Mutational analysis of a minibinder against a putative 3-methyladenine DNA glycosylase

The target was a putative bacterial 3-methyladenine DNA glycosylase, with the sequence: MKRIRISELKDTLSAARCLPGKLLVVNSPHGRVSGVITETEAYLSDDPACHAYRGMTERNRDMFLSPGHIYVYRIYGMHLCVNIVTAPPGVGEAVLIRAAMPVRGIDLMRRRRGLADVRLLARGPANLVKAFGIEADASGSKLFDGVISVYDTEKDPPDIAASPRIGVSCGKELEYRFYCKSLKDFVSHYKS

The starting binder was a 63-residue miniprotein, with the sequence: MKDFLEKVKRLLENAEKELREKQEEYGPDDPDFKILAKDHIASLLEILLEMIEDYESYRKYLQ

Backbone model:
């Protein structure tokens, strides 16, 4: 396995398309877990759905770091979502990691989620963050320097599909969601 | 069941608060707020469906 290159993360749509099939690894004092990223969404700075649309705030400042930085945000008080920053400093674009197929540390993920079914552990953005044990303080760290890393596997996913983003009302015709067709059970909303 | 319903109630209370804060910031007739509100509601529905799926999985396992 090889570390992904930061140069692969310098264009938001290209990053969102290339990340499915890569191995997401979280290695913290609480344990090591890994899974294959199965689903991503791109958020560009000119999009009202993007947190950076109206500029930098204290809450979204990490989204304005250089490509390869981690941006974690909280929604509805308890749910965390993890993003990889993909635009030059000061621009504010990112890729949301929406789902993964568990590979290592599955028993730890089950304990964190309180569920036995491996398909449910990291299917959905908040479920993924809880399963992988990603905490809010991971925000602002850079891939490989903190607890979060992404690796190129030796096995390519054969089919990356694109679709409109889930739950976004503006730009519905824009295909900014990417997912692994071969990993249907580990992709959110695929079975609808 | 009681813990699940309490989590859902808390999620809904927090979601309402976040939407109200954005409405106050943008104004209720701001086109950007209207887009954000629709996206907020869609995200909330996604999370609720995921919570229900988790709950159904717990019930199967415990029976």
């Amino acid at each position: 396995m090889k570390r992904i290159r930061i140069s692969e993360l310098k264009d938001t749509l290209s990053a969102a398309r290339c990340l499915p099939g890569k191995l997401l690894v979280v290695n913290s004092p609480h344990g090591r877990v890994s899974g294959v990223i199965t689903e991503t969404e791109a958020y560009l700075s000119d999009d009202p759905a993007c947190h950076a649309y109206r500029g930098m705030t204290e809450r979204n400042r990490d989204m304005f770091l250089s490509p390869g930085h981690i941006y974690v945000y909280r929604i509805y008080g308890m749910h965390l979502c993890v993003n990889i920053v993909t635009a030059p400093p000061g621009v504010g674009e990112a890729v949301l990691i929406r789902a993964a197929m568990p590979v290592r540390g599955i028993d730890l993920m089950r304990r964190r989620r309180g569920l036995a079914d491996v398909r449910l552990l990291a299917r959905g953005p908040a479920n993924l963050v809880k399963a992988f044990g990603i905490e809010a303080d991971a925000s602002g760290s850079k891939l490989f320097d903190g607890v979060i890393s992404v690796y190129d596997t030796e096995k390519d996913p054969p089919d990356i599909a694109a679709s409109p983003r889930i739950g976004v009302s503006c730009g519905k015709e824009l295909e900014y969601r990417f997912y692994c067709k071969s990993l249907k059970d580990f992709v959110s909303h695929y079975k609808s | 069941m009681k813990d699940f319903l309490e989590k859902v109630k808390r999620l809904l209370e927090n979601a309402e608060k976040e939407l109200r804060e954005k409405q106050e910031e943008y104004g209720p007739d701001d086109p950007d707020f209207k887009i954000l509100a629709k996206d907020h509601i869609a995200s909330l529905l996604e999370i609720l469906l995921e919570m229900i799926e988790d709950y159904e999985s717990y019930r199967k396992y415990l029976q």

The site consisted largely of loops. Target Tyr76 lay against binder Leu11, Asn14, Ala15 and Glu18 in the first helix and His40, Leu44 and Ile47 in the second. The second helix also ran along the target loop from Gly167 to Cys170. Binder Asp30 and Asp32 formed salt bridges with target Arg54, while binder Glu46, Glu53 and Asp54 paired with target Arg98, Arg123 and Arg113, respectively. All structures and binding outcomes were computed from models, and none was measured. Each mutant was made from, and compared with, the best design at that point, called the working design.

(1) Glu46Tyr with Asp54Ser was disfavored by the calculation. Binder Glu46 had paired with target Arg98 and hydrogen-bonded to His189, whereas the tyrosine lay against target Ile166 and Gly167. Binder Ser54 retained a hydrogen bond to target Arg113 but lost the charge pairing and the contact with Leu115. Removing acids from a basic surface may have been costly, although the effects could not be separated. The starting binder remained the working design.

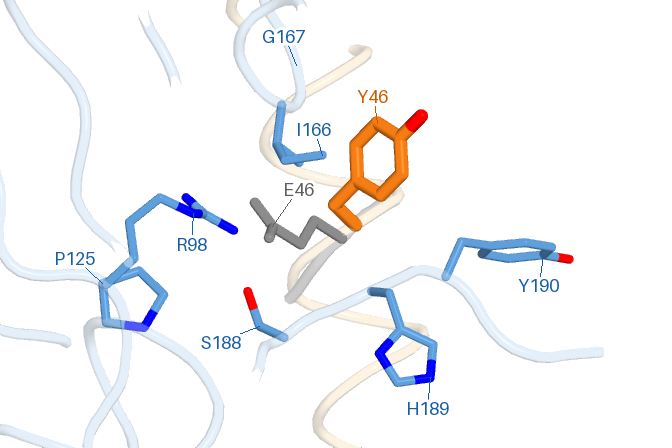
Glu46Tyr near target Arg98, Ile166, Gly167 and His189, with the old side chain in gray, the new one in orange and target residues in blue. Dashes in these pictures mark polar contacts in a single prediction; some don't hold up in repeat predictions, and the text doesn't count them.

(2) Glu46Tyr with Tyr61Glu was predicted to stabilize the complex. Binder Tyr46 again gave up the salt bridge, this time resting on target Ile166 and His189. Binder Tyr61 had made no persistent contact, but the glutamate reached target Leu115 and Ala116 and hydrogen-bonded to the Ala116 backbone. This new attachment near the binder's C-terminus plausibly helped, though neither mutation was tested alone. Both were carried forward.

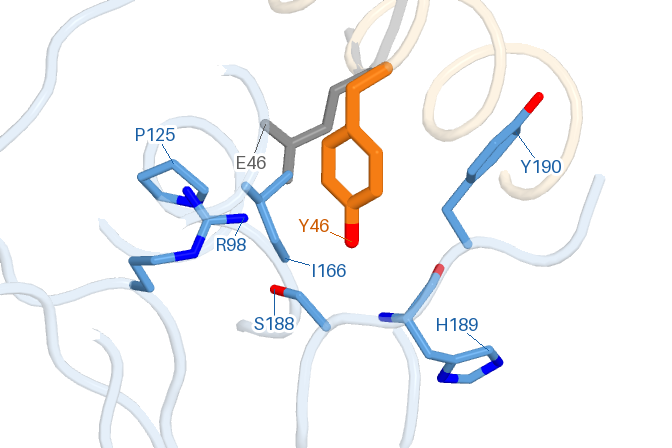
Glu46Tyr among target Arg98, Ile166, His189 and Tyr190.

(3) The calculation disfavored Glu50Asp with Glu61Asp, and the pair was set aside. Binder residue 50 had only marginal contacts in either form. Binder Asp61 still hydrogen-bonded to the backbone of target Ala116 but no longer packed against Leu115 and Ala116. Since both charges were preserved, the result suggested that side-chain length mattered at one or both positions.

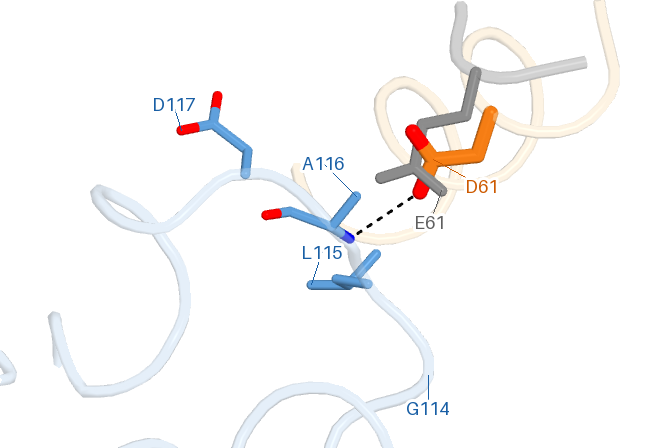
Glu61Asp beside target Leu115, Ala116 and Asp117.

(4) Glu50Ala with Glu53Lys was strongly disfavored, and the working design stood. Binder Glu53 had rested on target Leu120 and paired with Arg123, while binder Glu50 lay loosely near target Arg98 and Arg123. The mutant could not be docked with confidence, so its contacts were unknown. Removing the acids and introducing a lysine would be expected to suit this arginine-rich patch poorly.

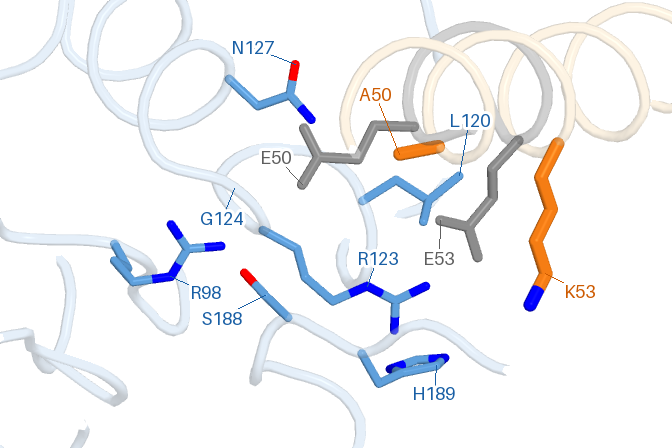
Glu50Ala and Glu53Lys, laid onto the earlier design's pose, with target Arg98, Leu120 and Arg123.

(5) Tyr46Phe with Glu61Lys was predicted to destabilize the complex greatly and was not retained. Binder Phe46 stayed against target Ile166, exchanging contact with His189 for Gly167. Binder Lys61 lost the glutamate's packing and its hydrogen bond to target Ala116, as might be expected of a side chain unable to accept such a bond. That was the more evident disruption, but the missing tyrosine hydroxyl may also have contributed.

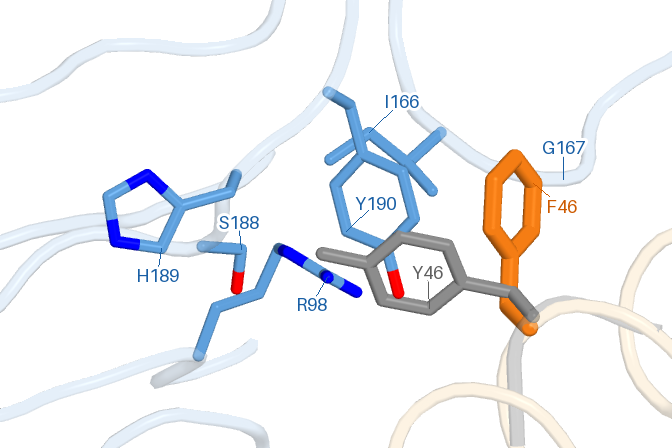
Tyr46Phe near target Ile166, Gly167 and His189.

(6) Glu50Ile with Glu53Gln was heavily disfavored by the calculation and was discarded. No reliable binding pose emerged. Glutamine approximates glutamate in size but cannot reproduce the salt bridge from binder Glu53 to target Arg123, which pointed to a need for negative charge. As in mutant 4, however, binder Glu50 had been removed too.

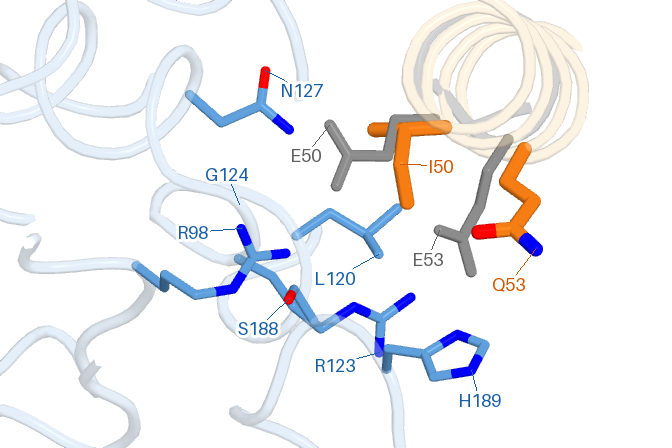
Glu50Ile and Glu53Gln with target Arg98, Leu120 and Arg123.

(7) Ala42Ser was favored by the calculation and entered the working design. Both the old and new binder side chains lay against target Gly167, and binder Glu50 gained contact with target His189. A small polar residue may suit the exposed backbone of a glycine-containing loop, but the serine formed no new hydrogen bond to the target, and the contacts did not clearly explain the gain.

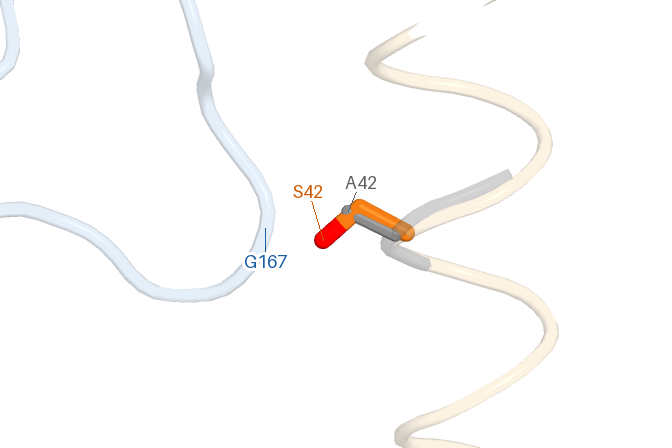
Ala42Ser beside target Gly167.

(8) Asp39Asn with Ser43Asn was predicted to stabilize the complex, and both were adopted. Binder Asn39 preserved the aspartate's packing on target Val168 and its hydrogen bonding to Ser169, and added a bond to the Cys170 backbone. An amide can both donate and accept hydrogen bonds, which may have suited this loop. Binder Asn43 bonded to target Tyr76, as the serine had. Elsewhere, binder Asp54 gained a hydrogen bond to target Asn127, and binder Glu50 lost its hold on target His189. Neither mutation could be credited alone.

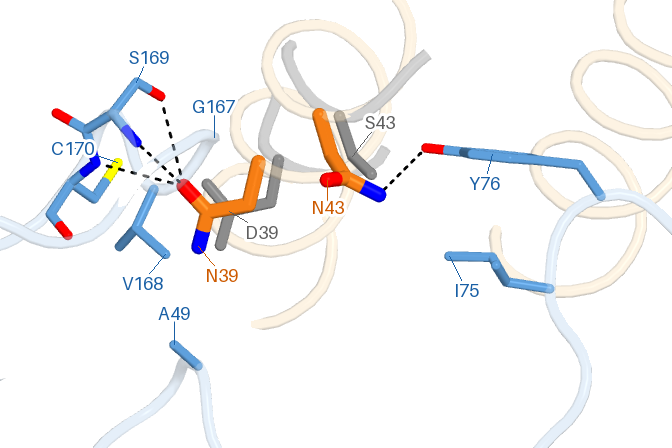
Asp39Asn and Ser43Asn with target Tyr76, Val168, Ser169 and Cys170.

(9) Glu18Asp with Ile47Val left predicted stability essentially unchanged and was not adopted. Both shorter binder side chains lost their packing on target Tyr76, and Asp18 kept the hydrogen bond to its backbone but not that to Gly77. A new backbone hydrogen bond between binder Asn43 and target Gly167 may have offset these losses.

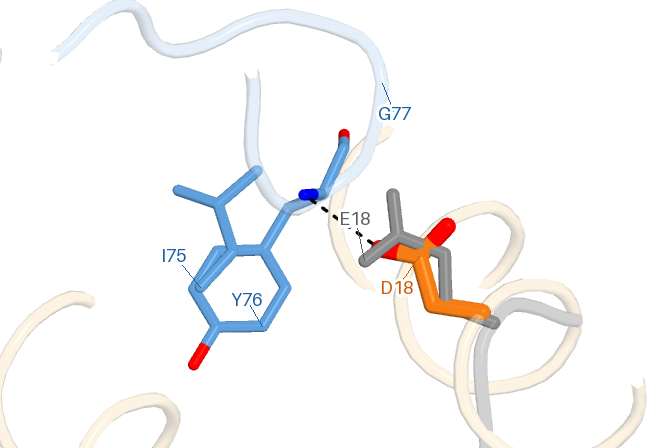
Glu18Asp beside target Ile75, Tyr76 and Gly77.

(10) The calculation strongly disfavored Asn39Phe with Glu53Trp, and neither was kept. Binder Phe39 packed against target Tyr43, Ala49, Gly167 and Val168, but the hydrogen bonds to Ser169 and Cys170 disappeared. Binder Trp53 only grazed target Leu120 and Arg123, and binder Leu44 lost contact with target Tyr76. Aromatic bulk apparently did not compensate for the polar interactions it replaced.

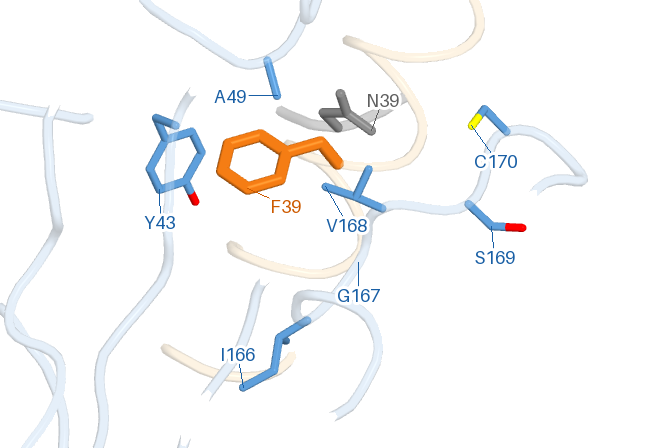
Asn39Phe among target Tyr43, Ala49, Val168, Ser169 and Cys170.

(11) Lys38Asp with Glu53Ser was predicted to be highly destabilizing and was dropped. Binder Lys38 had rested on target Cys170, whereas the aspartate merely brushed Ser169. Binder Ser53, short and uncharged, retained neither the packing on target Leu120 nor the salt bridge to Arg123. The lost charge pair was a likely cause, and new hydrogen bonds elsewhere, including one from binder Tyr46 to target Arg98, did not make up the deficit.

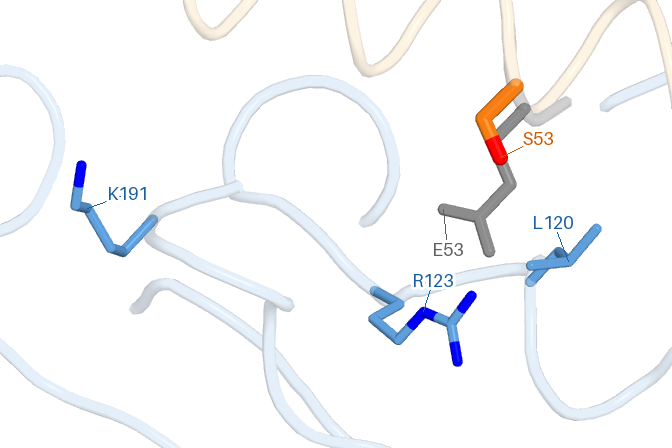
Glu53Ser near target Leu120, Arg123 and Lys191.

(12) Tyr58Trp was neutral in the calculation, so the tyrosine stayed. Binder Tyr58 had only skimmed target Gly114, and the larger ring made similarly faint contact with Gly114 and Leu115. The position was probably too peripheral for added aromatic surface to matter.

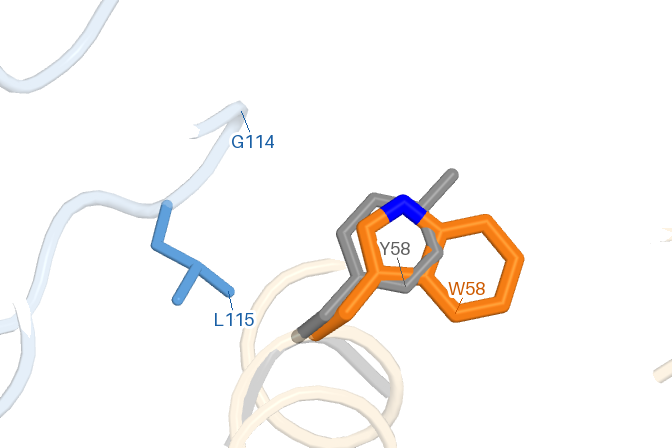
Tyr58Trp beside target Gly114 and Leu115.

(13) Asn14Gly with Glu18Asp made no appreciable difference to predicted stability and was not carried forward. Binder Gly14 lost the asparagine's hydrogen bond to the target Tyr76 backbone and most of its contact with Tyr76 and Gly77. Binder Asp18 behaved as in mutant 9. Meanwhile, binder Met1 met target Leu115, and binder Glu61 bonded to the backbone of target Asp117. Either these gains compensated or the lost contacts had contributed little.

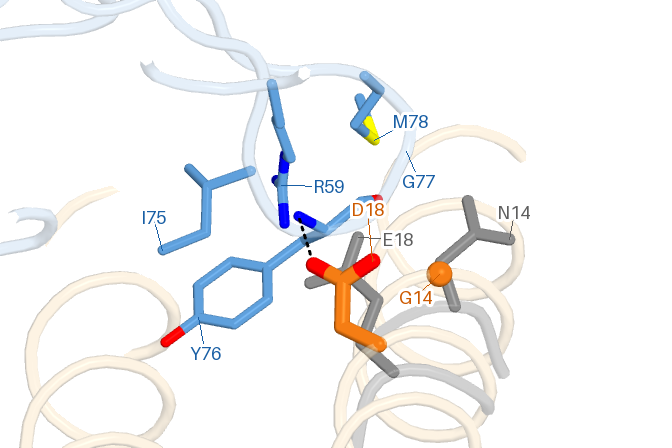
Asn14Gly and Glu18Asp with target Tyr76, Gly77 and Met78.

(14) Lys38Ser was neither favored nor disfavored, and the working design kept its lysine. The binder exchanged packing on target Cys170 for hydrogen bonding to Ser169, apparently an even trade. This tolerance hinted that position 53 had caused the loss in mutant 11, although aspartate at position 38 was never tested alone.

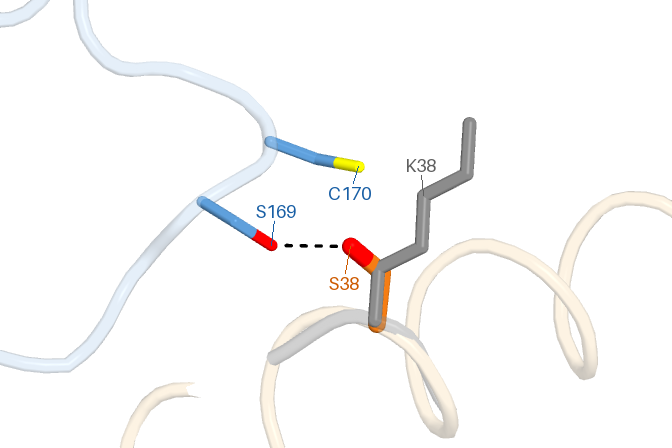
Lys38Ser beside target Ser169 and Cys170.

(15) Asp30Trp was predicted to destabilize the complex severely and was rejected. Binder Asp30, in the loop between the helices, had formed a salt bridge with target Arg54, and without it the model found no dependable binding arrangement. This single mutation showed that the position was sensitive, but not whether the cause was lost charge, added bulk or a disturbed loop.

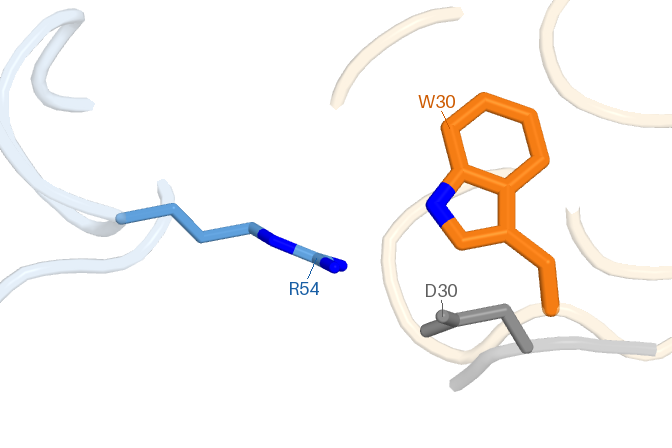
Asp30Trp, laid onto the earlier design's pose, near target Arg54.

(16) Glu53Ala with Glu61Val was sharply disfavored by the calculation and was not kept. Neither new binder side chain made persistent contact, so the interactions with target Leu120 and Arg123 and those with Leu115 and Ala116 were lost together. Short nonpolar residues presumably lacked both the reach and the carboxylate of the glutamates.

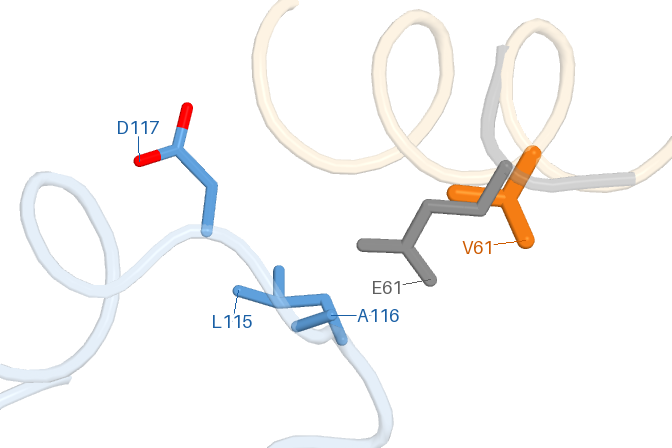
Glu61Val near target Leu115, Ala116 and Asp117.

(17) Ser42Leu with Asp54His brought a large predicted destabilization, leaving the working design unchanged. Binder Leu42 extended its contact from target Gly167 to Ser169. Binder His54 stayed on target Leu115, but its salt bridge to Arg113 became a simple hydrogen bond, and the bond to Asn127 was lost. Together with mutant 1, this suggested a preference for an acid at position 54, although the leucine might also have crowded the target loop.

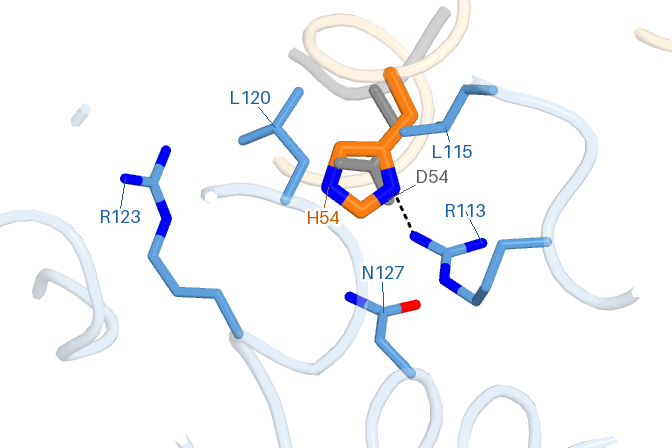
Asp54His among target Arg113, Leu115 and Asn127.

The best design overall was mutant 8, which carried Asp39Asn, Ala42Ser, Ser43Asn, Glu46Tyr and Tyr61Glu. It was strongly favored over the starting binder by the calculation, and its interface was predicted with confidence. Its sequence was: MKDFLEKVKRLLENAEKELREKQEEYGPDDPDFKILAKNHISNLLYILLEMIEDYESYRKELQ

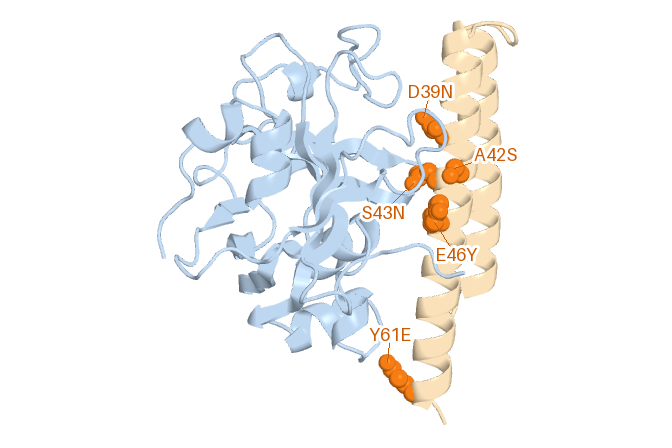
The final complex, with the target in pale blue, the binder in pale orange and the side chains that differ from the start as orange spheres.

Overall, the predictions favored acidic binder residues facing the target's arginines: Asp30, alongside Asp32, at target Arg54, Glu53 at target Arg123, and Asp54 at target Arg113. Every mutant lacking Glu53 was strongly disfavored, though each carried a second mutation. The acid facing target Arg98 was the exception, since the best design held tyrosine at binder position 46, packed on target Ile166, Gly167 and Tyr190. At binder position 61, the preferred designs had glutamate, long enough to lie on target Leu115 while bonding to the Ala116 backbone.

Along the target loop from Gly167 to Cys170, the calculation favored modestly sized polar side chains, namely binder Asn39 and Ser42. Target Tyr76 was held by binder Leu11, Ala15, His40, Leu44 and Ile47, with a hydrogen bond from Asn43. The substitutions tried at binder positions 14, 18, 47 and 58, and serine at 38, had little predicted effect. The changes to avoid, on these predictions, were neutralizing or reversing the charges at binder positions 30, 53, 54 and 61, shortening the glutamates at 50 and 61 together, and, less certainly, placing bulky hydrophobic residues at 39 or 42.